Antibody mutations against a bacterial DUF4248 protein

Our target is a bacterial DUF4248 domain-containing protein: MEDFINRSYTKKELGLMYFPESMPRTAVNHLMSWIRRCQPLWDELQEMGYEKTCKSFTPKQVKAIIDNLGEPGY

We start from this antibody Fv, numbered sequentially along each chain: VH: QVQLVQSGSELKKPGASVKVSCKASGYTFTDYAIHWVRQAPGQGLEWMGWIITLFGFTTYADDFKGRFVFSLDTSVSTAYLQISSLKAEDTAVYYCARIDYYDDGSSYWGQGTLVTVSS VL: DIVMTQSPLSLPVTPGEPASISCKSSQSLFNSFFGLDYLAWYLQKPGQSPQLLIYWASKRASGVPDRFSGSGSGTDFTLKISRVEAEDVGVYYCKQFRGLSAFGQGTKLEIK

Structure prediction before any mutation:
Amino acid sequence: MEDFINRSYTKKELGLMYFPESMPRTAVNHLMSWIRRCQPLWDELQEMGYEKTCKSFTPKQVKAIIDNLGEPGY
Amino acid sequence: QVQLVQSGSELKKPGASVKVSCKASGYTFTDYAIHWVRQAPGQGLEWMGWIITLFGFTTYADDFKGRFVFSLDTSVSTAYLQISSLKAEDTAVYYCARIDYYDDGSSYWGQGTLVTVSS
Amino acid sequence: DIVMTQSPLSLPVTPGEPASISCKSSQSLFNSFFGLDYLAWYLQKPGQSPQLLIYWASKRASGVPDRFSGSGSGTDFTLKISRVEAEDVGVYYCKQFRGLSAFGQGTKLEIK
Repeated sequence: MEDFINRSYTKKELGLMYFPESMPRTAVNHLMSWIRRCQPLWDELQEMGYEKTCKSFTPKQVKAIIDNLGEPGY
Repeated sequence: QVQLVQSGSELKKPGASVKVSCKASGYTFTDYAIHWVRQAPGQGLEWMGWIITLFGFTTYADDFKGRFVFSLDTSVSTAYLQISSLKAEDTAVYYCARIDYYDDGSSYWGQGTLVTVSS
Repeated sequence: DIVMTQSPLSLPVTPGEPASISCKSSQSLFNSFFGLDYLAWYLQKPGQSPQLLIYWASKRASGVPDRFSGSGSGTDFTLKISRVEAEDVGVYYCKQFRGLSAFGQGTKLEIK
């Protein structure tokens, strides 16, 4: 098992890590749907400065996602 | 037409290495992960892991961590499986596959590559 | 790890008759957040590469005849063939794709 590296990821990268059996756009849509339905995470990301036009998550946002959704591959 | 074409069969001795190729055509290579699946003679399918072709991120099933390495050459739309320190138990057909459960419910498989390891 | 167990392992069938294959997982494949089961069925015909038949437990893959149907949820899943044809011969695998994927042992379907 490779250790998850907490760094900035694009939405496409992180989406595909969670949903690799899909195209990049579909993976991103699926990841964002999951995030939005997890209200504490969604609120936290917005407080951290999430904007819908961003193509990447910051390391802090990535940590929040992992803490709430678990590491990709589980 | 989506097609995955694998390299030819290999006959190796224990302790050697082998590199199996999987060349994709008919679609944008970086849009889909490539899965690797093993089938030992007379046995069932074993999922080995995948490589996300967009940025080369690899995930291995527990039994395949170590001697098995996935890699890419995106300039030729090709995925590779390298097996080092070959053992007789590595004798199997190795498949690459592109699987999509979310968009269209499809799978595309290479024809398989037989790797035979014997002294 | 999620272990997938199929039964029967060998299934002789008379052409035109139905067939049923069971698949059980050691953990639930149901994702309550998405309302879906991470379960697929594959067929490997003699001398061929595997092909996807069913995904999300019950959705037929493109080009798969409607005589194939999948059902079940959680830990218990069934693949049914309403009328077996000669071209259906091969080994059927269930596969979970919740996280790290895993195949069942396979069920060999043969014509009597």

Every structure and outcome here comes from computation, and no affinity has been measured.

We begin with heavy-chain tyrosine 101 to tryptophan, which is predicted to bind far worse than the starting design, our incumbent. In CDR-H3, Tyr101 rests against target Glu21 and shares a backbone hydrogen bond with it. The mutant has no reliable docking position, so crowding by the larger ring is only a guess.

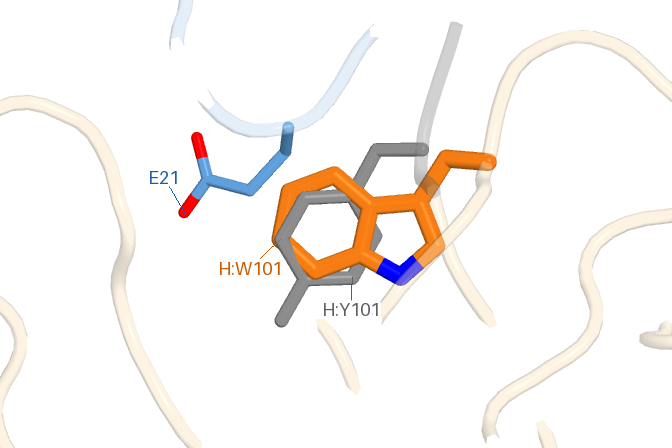
Heavy-chain tyrosine 101 to tryptophan, overlaid on the earlier pose near target Glu21, with the old side chain gray, the new one orange and the target blue. In every panel, a dashed line is a polar contact in that particular model; some don't hold up in repeat predictions, and the text doesn't count them.

Pairing heavy-chain phenylalanine 55 to tyrosine with heavy-chain isoleucine 99 to threonine is computed to be unfavorable. Position 55, in CDR-H2, trades target Met17 for Lys12 and Leu16, while position 99 nearly loses target Glu21. Both mutations add polarity, and either could be responsible.

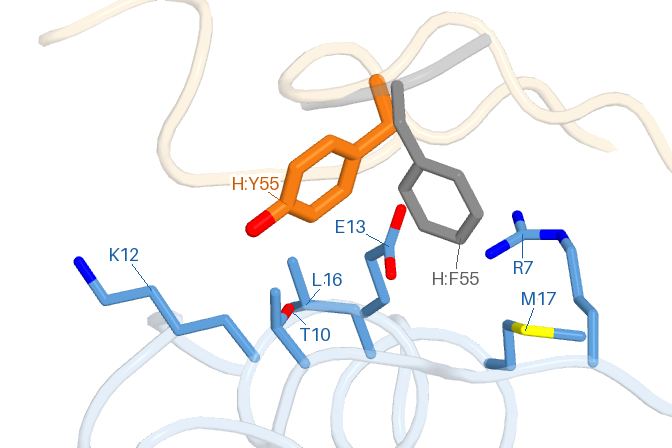
Heavy-chain phenylalanine 55 to tyrosine, with target Lys12, Glu13, Leu16 and Met17.

Now take heavy-chain isoleucine 52 to threonine, heavy-chain tyrosine 101 to histidine and light-chain phenylalanine 34 to glycine. Predicted affinity is much lower, and no trustworthy pose emerges. The original residues cover target Leu16 and Met17, Glu21, and Phe19 and His30, respectively. Shrinking them together plausibly sacrifices too much packing.

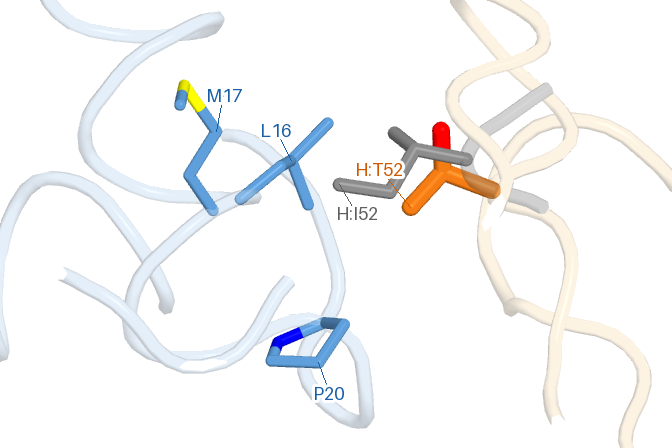
Heavy-chain isoleucine 52 to threonine, with target Leu16, Met17 and Pro20.

Light-chain phenylalanine 97 to tryptophan is predicted to stabilize the complex and becomes the incumbent. Either ring, in CDR-L3, only grazes target Glu21, and heavy-chain Ile99 loses its contact there. The contacts do not explain the gain.

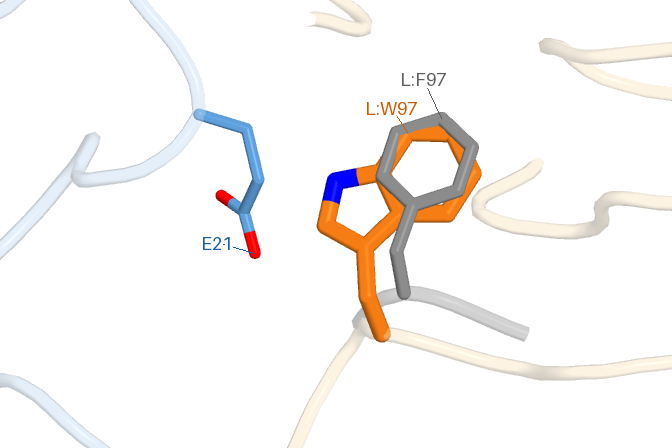
Light-chain phenylalanine 97 to tryptophan, with target Glu21.

The next mutant combines heavy-chain tyrosine 101 to leucine, light-chain phenylalanine 34 to serine and light-chain leucine 100 to phenylalanine. Predicted affinity is about the same, so the incumbent stays. Leu101 preserves both the packing and the backbone bond with target Glu21, suggesting that a ring is dispensable here. Ser34 lets go of target Phe19 and His30, while position 100 keeps touching target Tyr74.

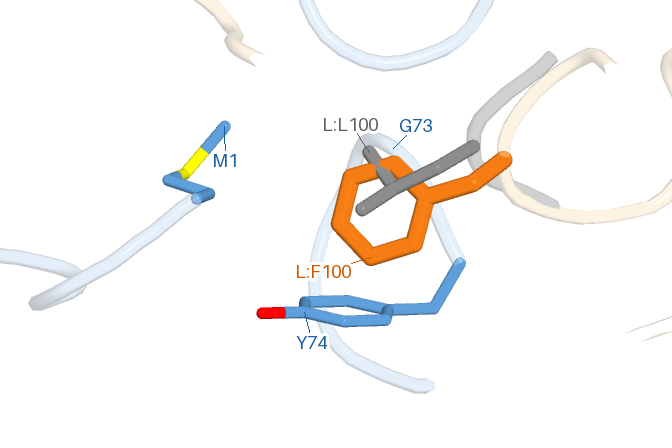
Light-chain leucine 100 to phenylalanine, with target Met1, Gly73 and Tyr74.

With heavy-chain phenylalanine 55 to isoleucine, the antibody is predicted to bind better, and we keep the mutation. Isoleucine meets the same target residues, Glu13 and Met17. Elsewhere, heavy-chain Asp31 gains a salt bridge to target Lys12, and heavy-chain Ile52 reaches target Pro20. A compact, branched hydrophobe may let the loops settle closer.

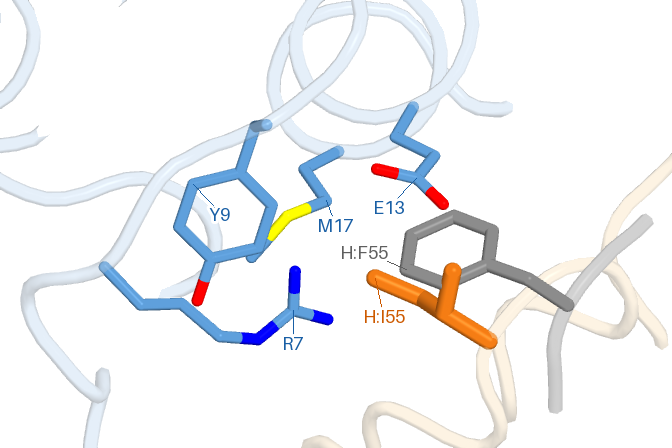
Heavy-chain phenylalanine 55 to isoleucine, with target Tyr9, Glu13 and Met17.

At the same site, heavy-chain isoleucine 55 to proline is predicted to destabilize the complex severely. Proline loses target Met17, and neighboring heavy-chain Leu54 comes away from target Lys12, Glu13 and Leu16. Proline's constrained backbone probably reshapes the loop, so we retain isoleucine.

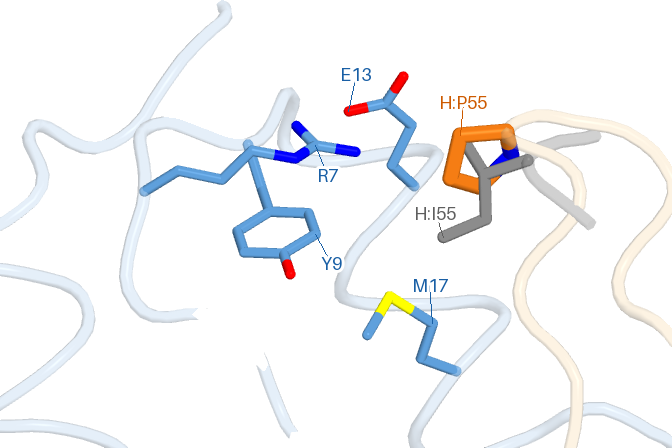
Heavy-chain isoleucine 55 to proline, with target Glu13 and Met17.

Heavy-chain tyrosine 32 to leucine, together with light-chain leucine 36 to glycine, is computed to be favorable, giving us a new incumbent. Leu32, in CDR-H1, keeps target Ser22 and Met23, and light-chain position 36 has no lasting contact either way. Heavy-chain Ala33 and His35 gain hydrogen bonds to the target's Pro20 backbone and Glu21, respectively, though the Lys12 salt bridge goes. The new bonds may help, but we cannot divide the credit between the mutations.

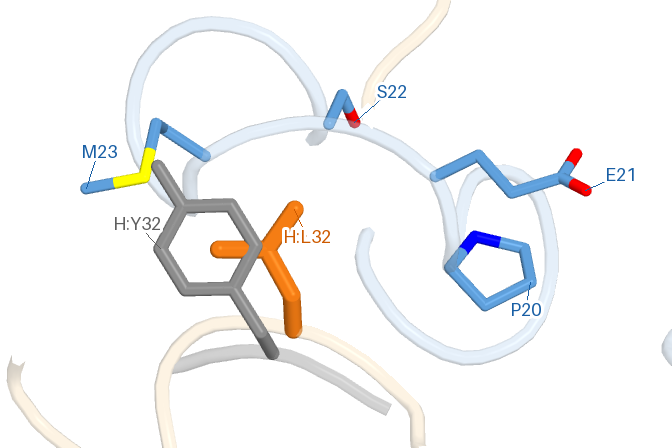
Heavy-chain tyrosine 32 to leucine, with target Pro20, Glu21, Ser22 and Met23.

Changing heavy-chain phenylalanine 57 to tyrosine leaves predicted affinity essentially level, and we set it aside. The CDR-H2 ring keeps target Met17, exchanges Glu2 for Phe4, and gains a hydrogen bond to the Pro72 backbone. Heavy-chain His35 loses its bond to target Glu21, perhaps canceling the benefit.

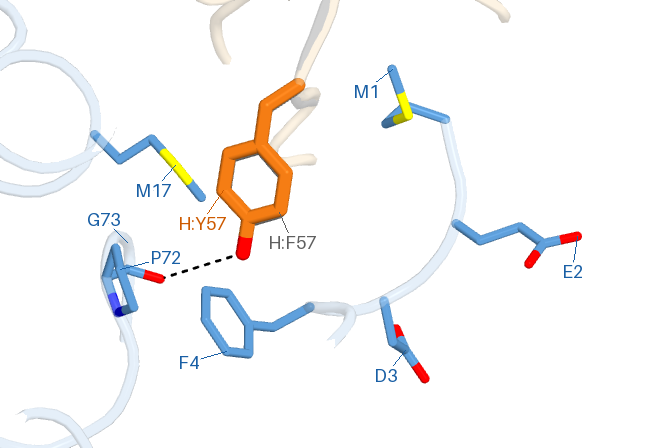
Heavy-chain phenylalanine 57 to tyrosine, with target Glu2, Phe4, Met17 and Pro72.

Heavy-chain leucine 32 to histidine is computed to be neutral, and the incumbent stands. Histidine holds target Met23 but releases Ser22. The salt bridge to target Lys12 returns while the heavy-chain Ala33 and His35 hydrogen bonds disappear, which looks like an even trade.

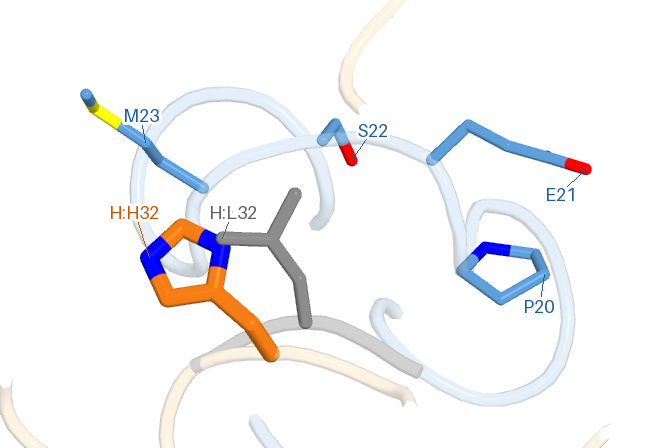
Heavy-chain leucine 32 to histidine, with target Ser22 and Met23.

For light-chain phenylalanine 34 to leucine, predicted binding hardly changes, so phenylalanine stays. The smaller CDR-L1 side chain loses target Phe19 but keeps His30, which light-chain Phe33 now also touches. That neighbor may compensate.

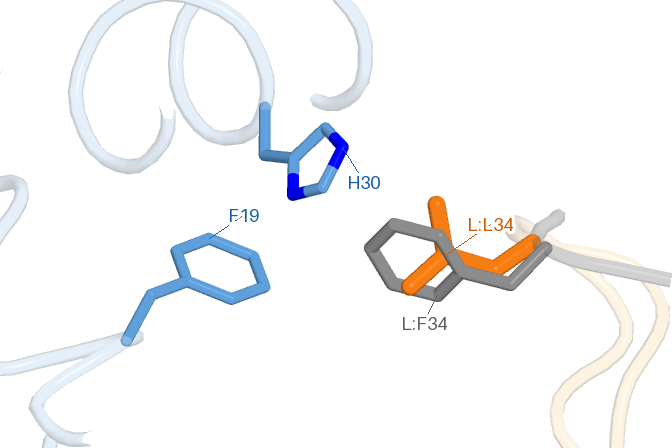
Light-chain phenylalanine 34 to leucine, with target Phe19 and His30.

Heavy-chain histidine 35 to alanine is predicted to bind much worse. Histidine packs against target Glu21 and hydrogen-bonds to it. Alanine does neither, and heavy-chain Trp50 also loses that glutamate. Other mutants shed the bond without penalty, so the likelier problem is removing the polar ring that helps enclose this charge.

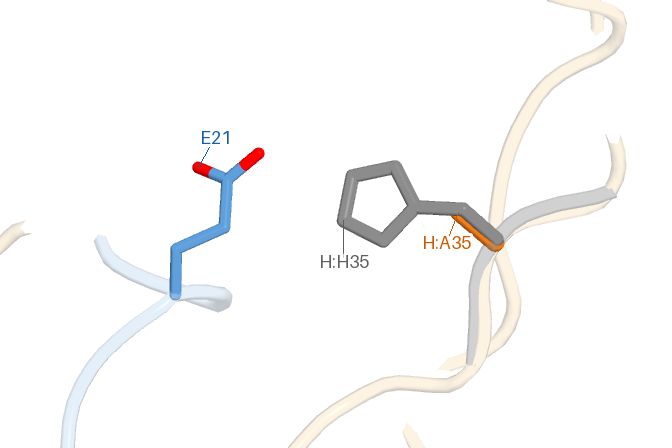
Heavy-chain histidine 35 to alanine, with target Glu21.

Combining heavy-chain tyrosine 102 to threonine with light-chain lysine 95 to valine is computed to be strongly unfavorable. Tyr102 spans target Phe19, Glu21, Ser22 and His30, with a backbone bond to Glu21. Threonine reaches only Ser22, which it hydrogen-bonds, and Thr26. Valine removes a positive charge at the fringe of target Glu21. Lost aromatic coverage and lost charge could both matter.

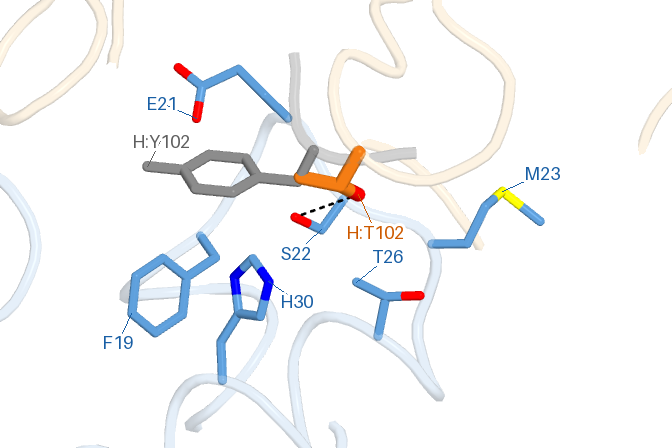
Heavy-chain tyrosine 102 to threonine, with target Phe19, Glu21, Ser22, Thr26 and His30.

Next come heavy-chain phenylalanine 57 to tryptophan, light-chain phenylalanine 34 to valine and light-chain tryptophan 97 to histidine. This mutant is predicted to bind about as well as the incumbent, which remains. Trp57 extends to target Pro72 and Gly73, Val34 gives up target Phe19 and His30, and His97 still just brushes target Glu21. Gains and losses may balance.

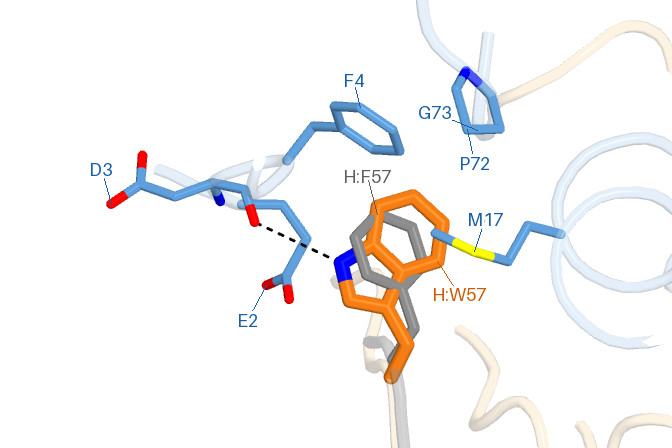
Heavy-chain phenylalanine 57 to tryptophan, with target Glu2, Met17, Pro72 and Gly73.

Now we join heavy-chain leucine 32 to histidine, heavy-chain phenylalanine 57 to tyrosine and light-chain asparagine 31 to aspartate. Predicted affinity is higher, and this becomes the incumbent. His32 keeps target Met23, Tyr57 packs against and hydrogen-bonds to target Pro72, and the Lys12 salt bridge returns. Heavy-chain Trp50 and Ile55 add target Gly73 and Tyr9, respectively. Each heavy-chain mutation is neutral alone, so the gain may come from their combination or from light-chain Asp31, although it makes no persistent contact.

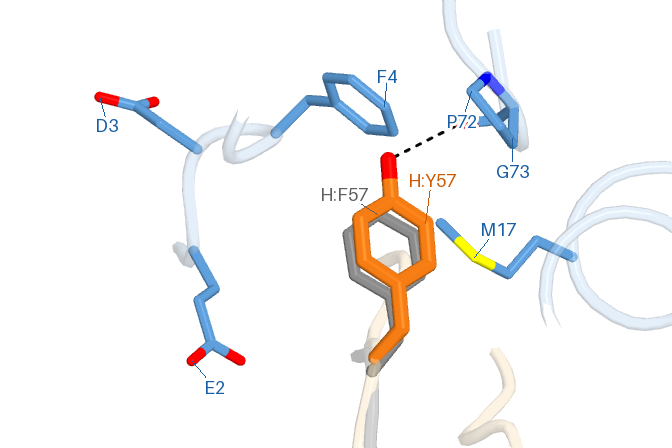
Heavy-chain phenylalanine 57 to tyrosine, with target Phe4, Met17, Pro72 and Gly73.

Heavy-chain isoleucine 52 to methionine, heavy-chain tyrosine 57 to leucine and light-chain tyrosine 38 to asparagine are together predicted to destabilize the complex greatly. Met52 trades target Pro20 for Glu13. Leu57 loses target Phe4 and Pro72, including the hydrogen bond, and heavy-chain Trp50 and Thr59 leave target Gly73. Light-chain position 38 has no stable contact before or after. Disturbed CDR-H2 packing is a plausible cause, though no mutation is isolated.

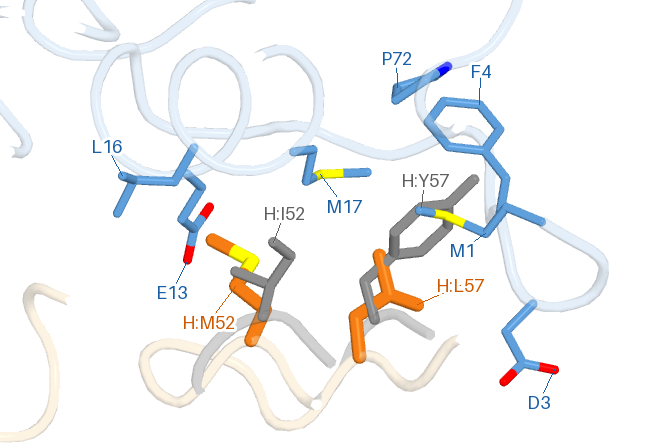
Heavy-chain tyrosine 57 to leucine and isoleucine 52 to methionine, with target Phe4, Glu13, Leu16, Met17 and Pro72.

The incumbent is therefore our best design, predicted to bind far better than the start. It carries heavy-chain His32, Ile55 and Tyr57, and light-chain Asp31, Gly36 and Trp97.

Its sequence is: VH: QVQLVQSGSELKKPGASVKVSCKASGYTFTDHAIHWVRQAPGQGLEWMGWIITLIGYTTYADDFKGRFVFSLDTSVSTAYLQISSLKAEDTAVYYCARIDYYDDGSSYWGQGTLVTVSS VL: DIVMTQSPLSLPVTPGEPASISCKSSQSLFDSFFGGDYLAWYLQKPGQSPQLLIYWASKRASGVPDRFSGSGSGTDFTLKISRVEAEDVGVYYCKQWRGLSAFGQGTKLEIK

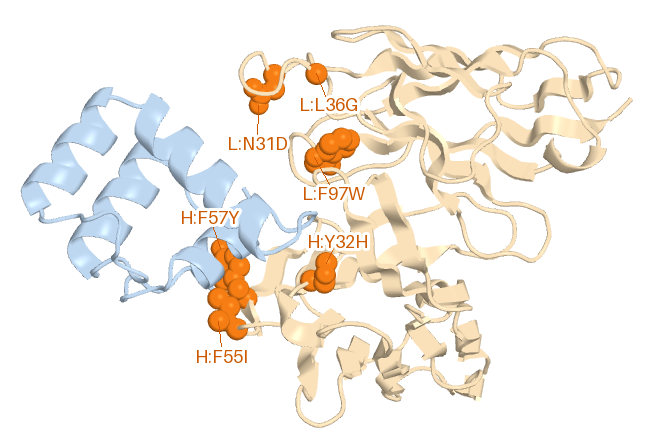
The whole final complex, with the target pale blue, the antibody pale orange and the changed side chains as orange spheres.

So what does this target want? Around target Leu16 and Met17, the predictions favor hydrophobic packing from heavy-chain Ile52, Leu54 and Ile55, with an aromatic at heavy-chain 57, where tyrosine also bonds to the target's Pro72 backbone. Around target Glu21, they favor heavy-chain His35, backbone hydrogen bonds from heavy-chain 101 and 102, and the broad ring of Tyr102, though that ring is only tested alongside light-chain Lys95. In the final model, heavy-chain Asp31 and Asp103 add polar links to target Lys12 and Thr26.

Light-chain Phe33 and Phe34 cover the target helix from His30 to Arg37, but position 34 appears tolerant. Tryptophan is favored over phenylalanine at light-chain 97, for unclear reasons. The predictions argue most directly against proline at heavy-chain 55, alanine at heavy-chain 35 and tryptophan at heavy-chain 101.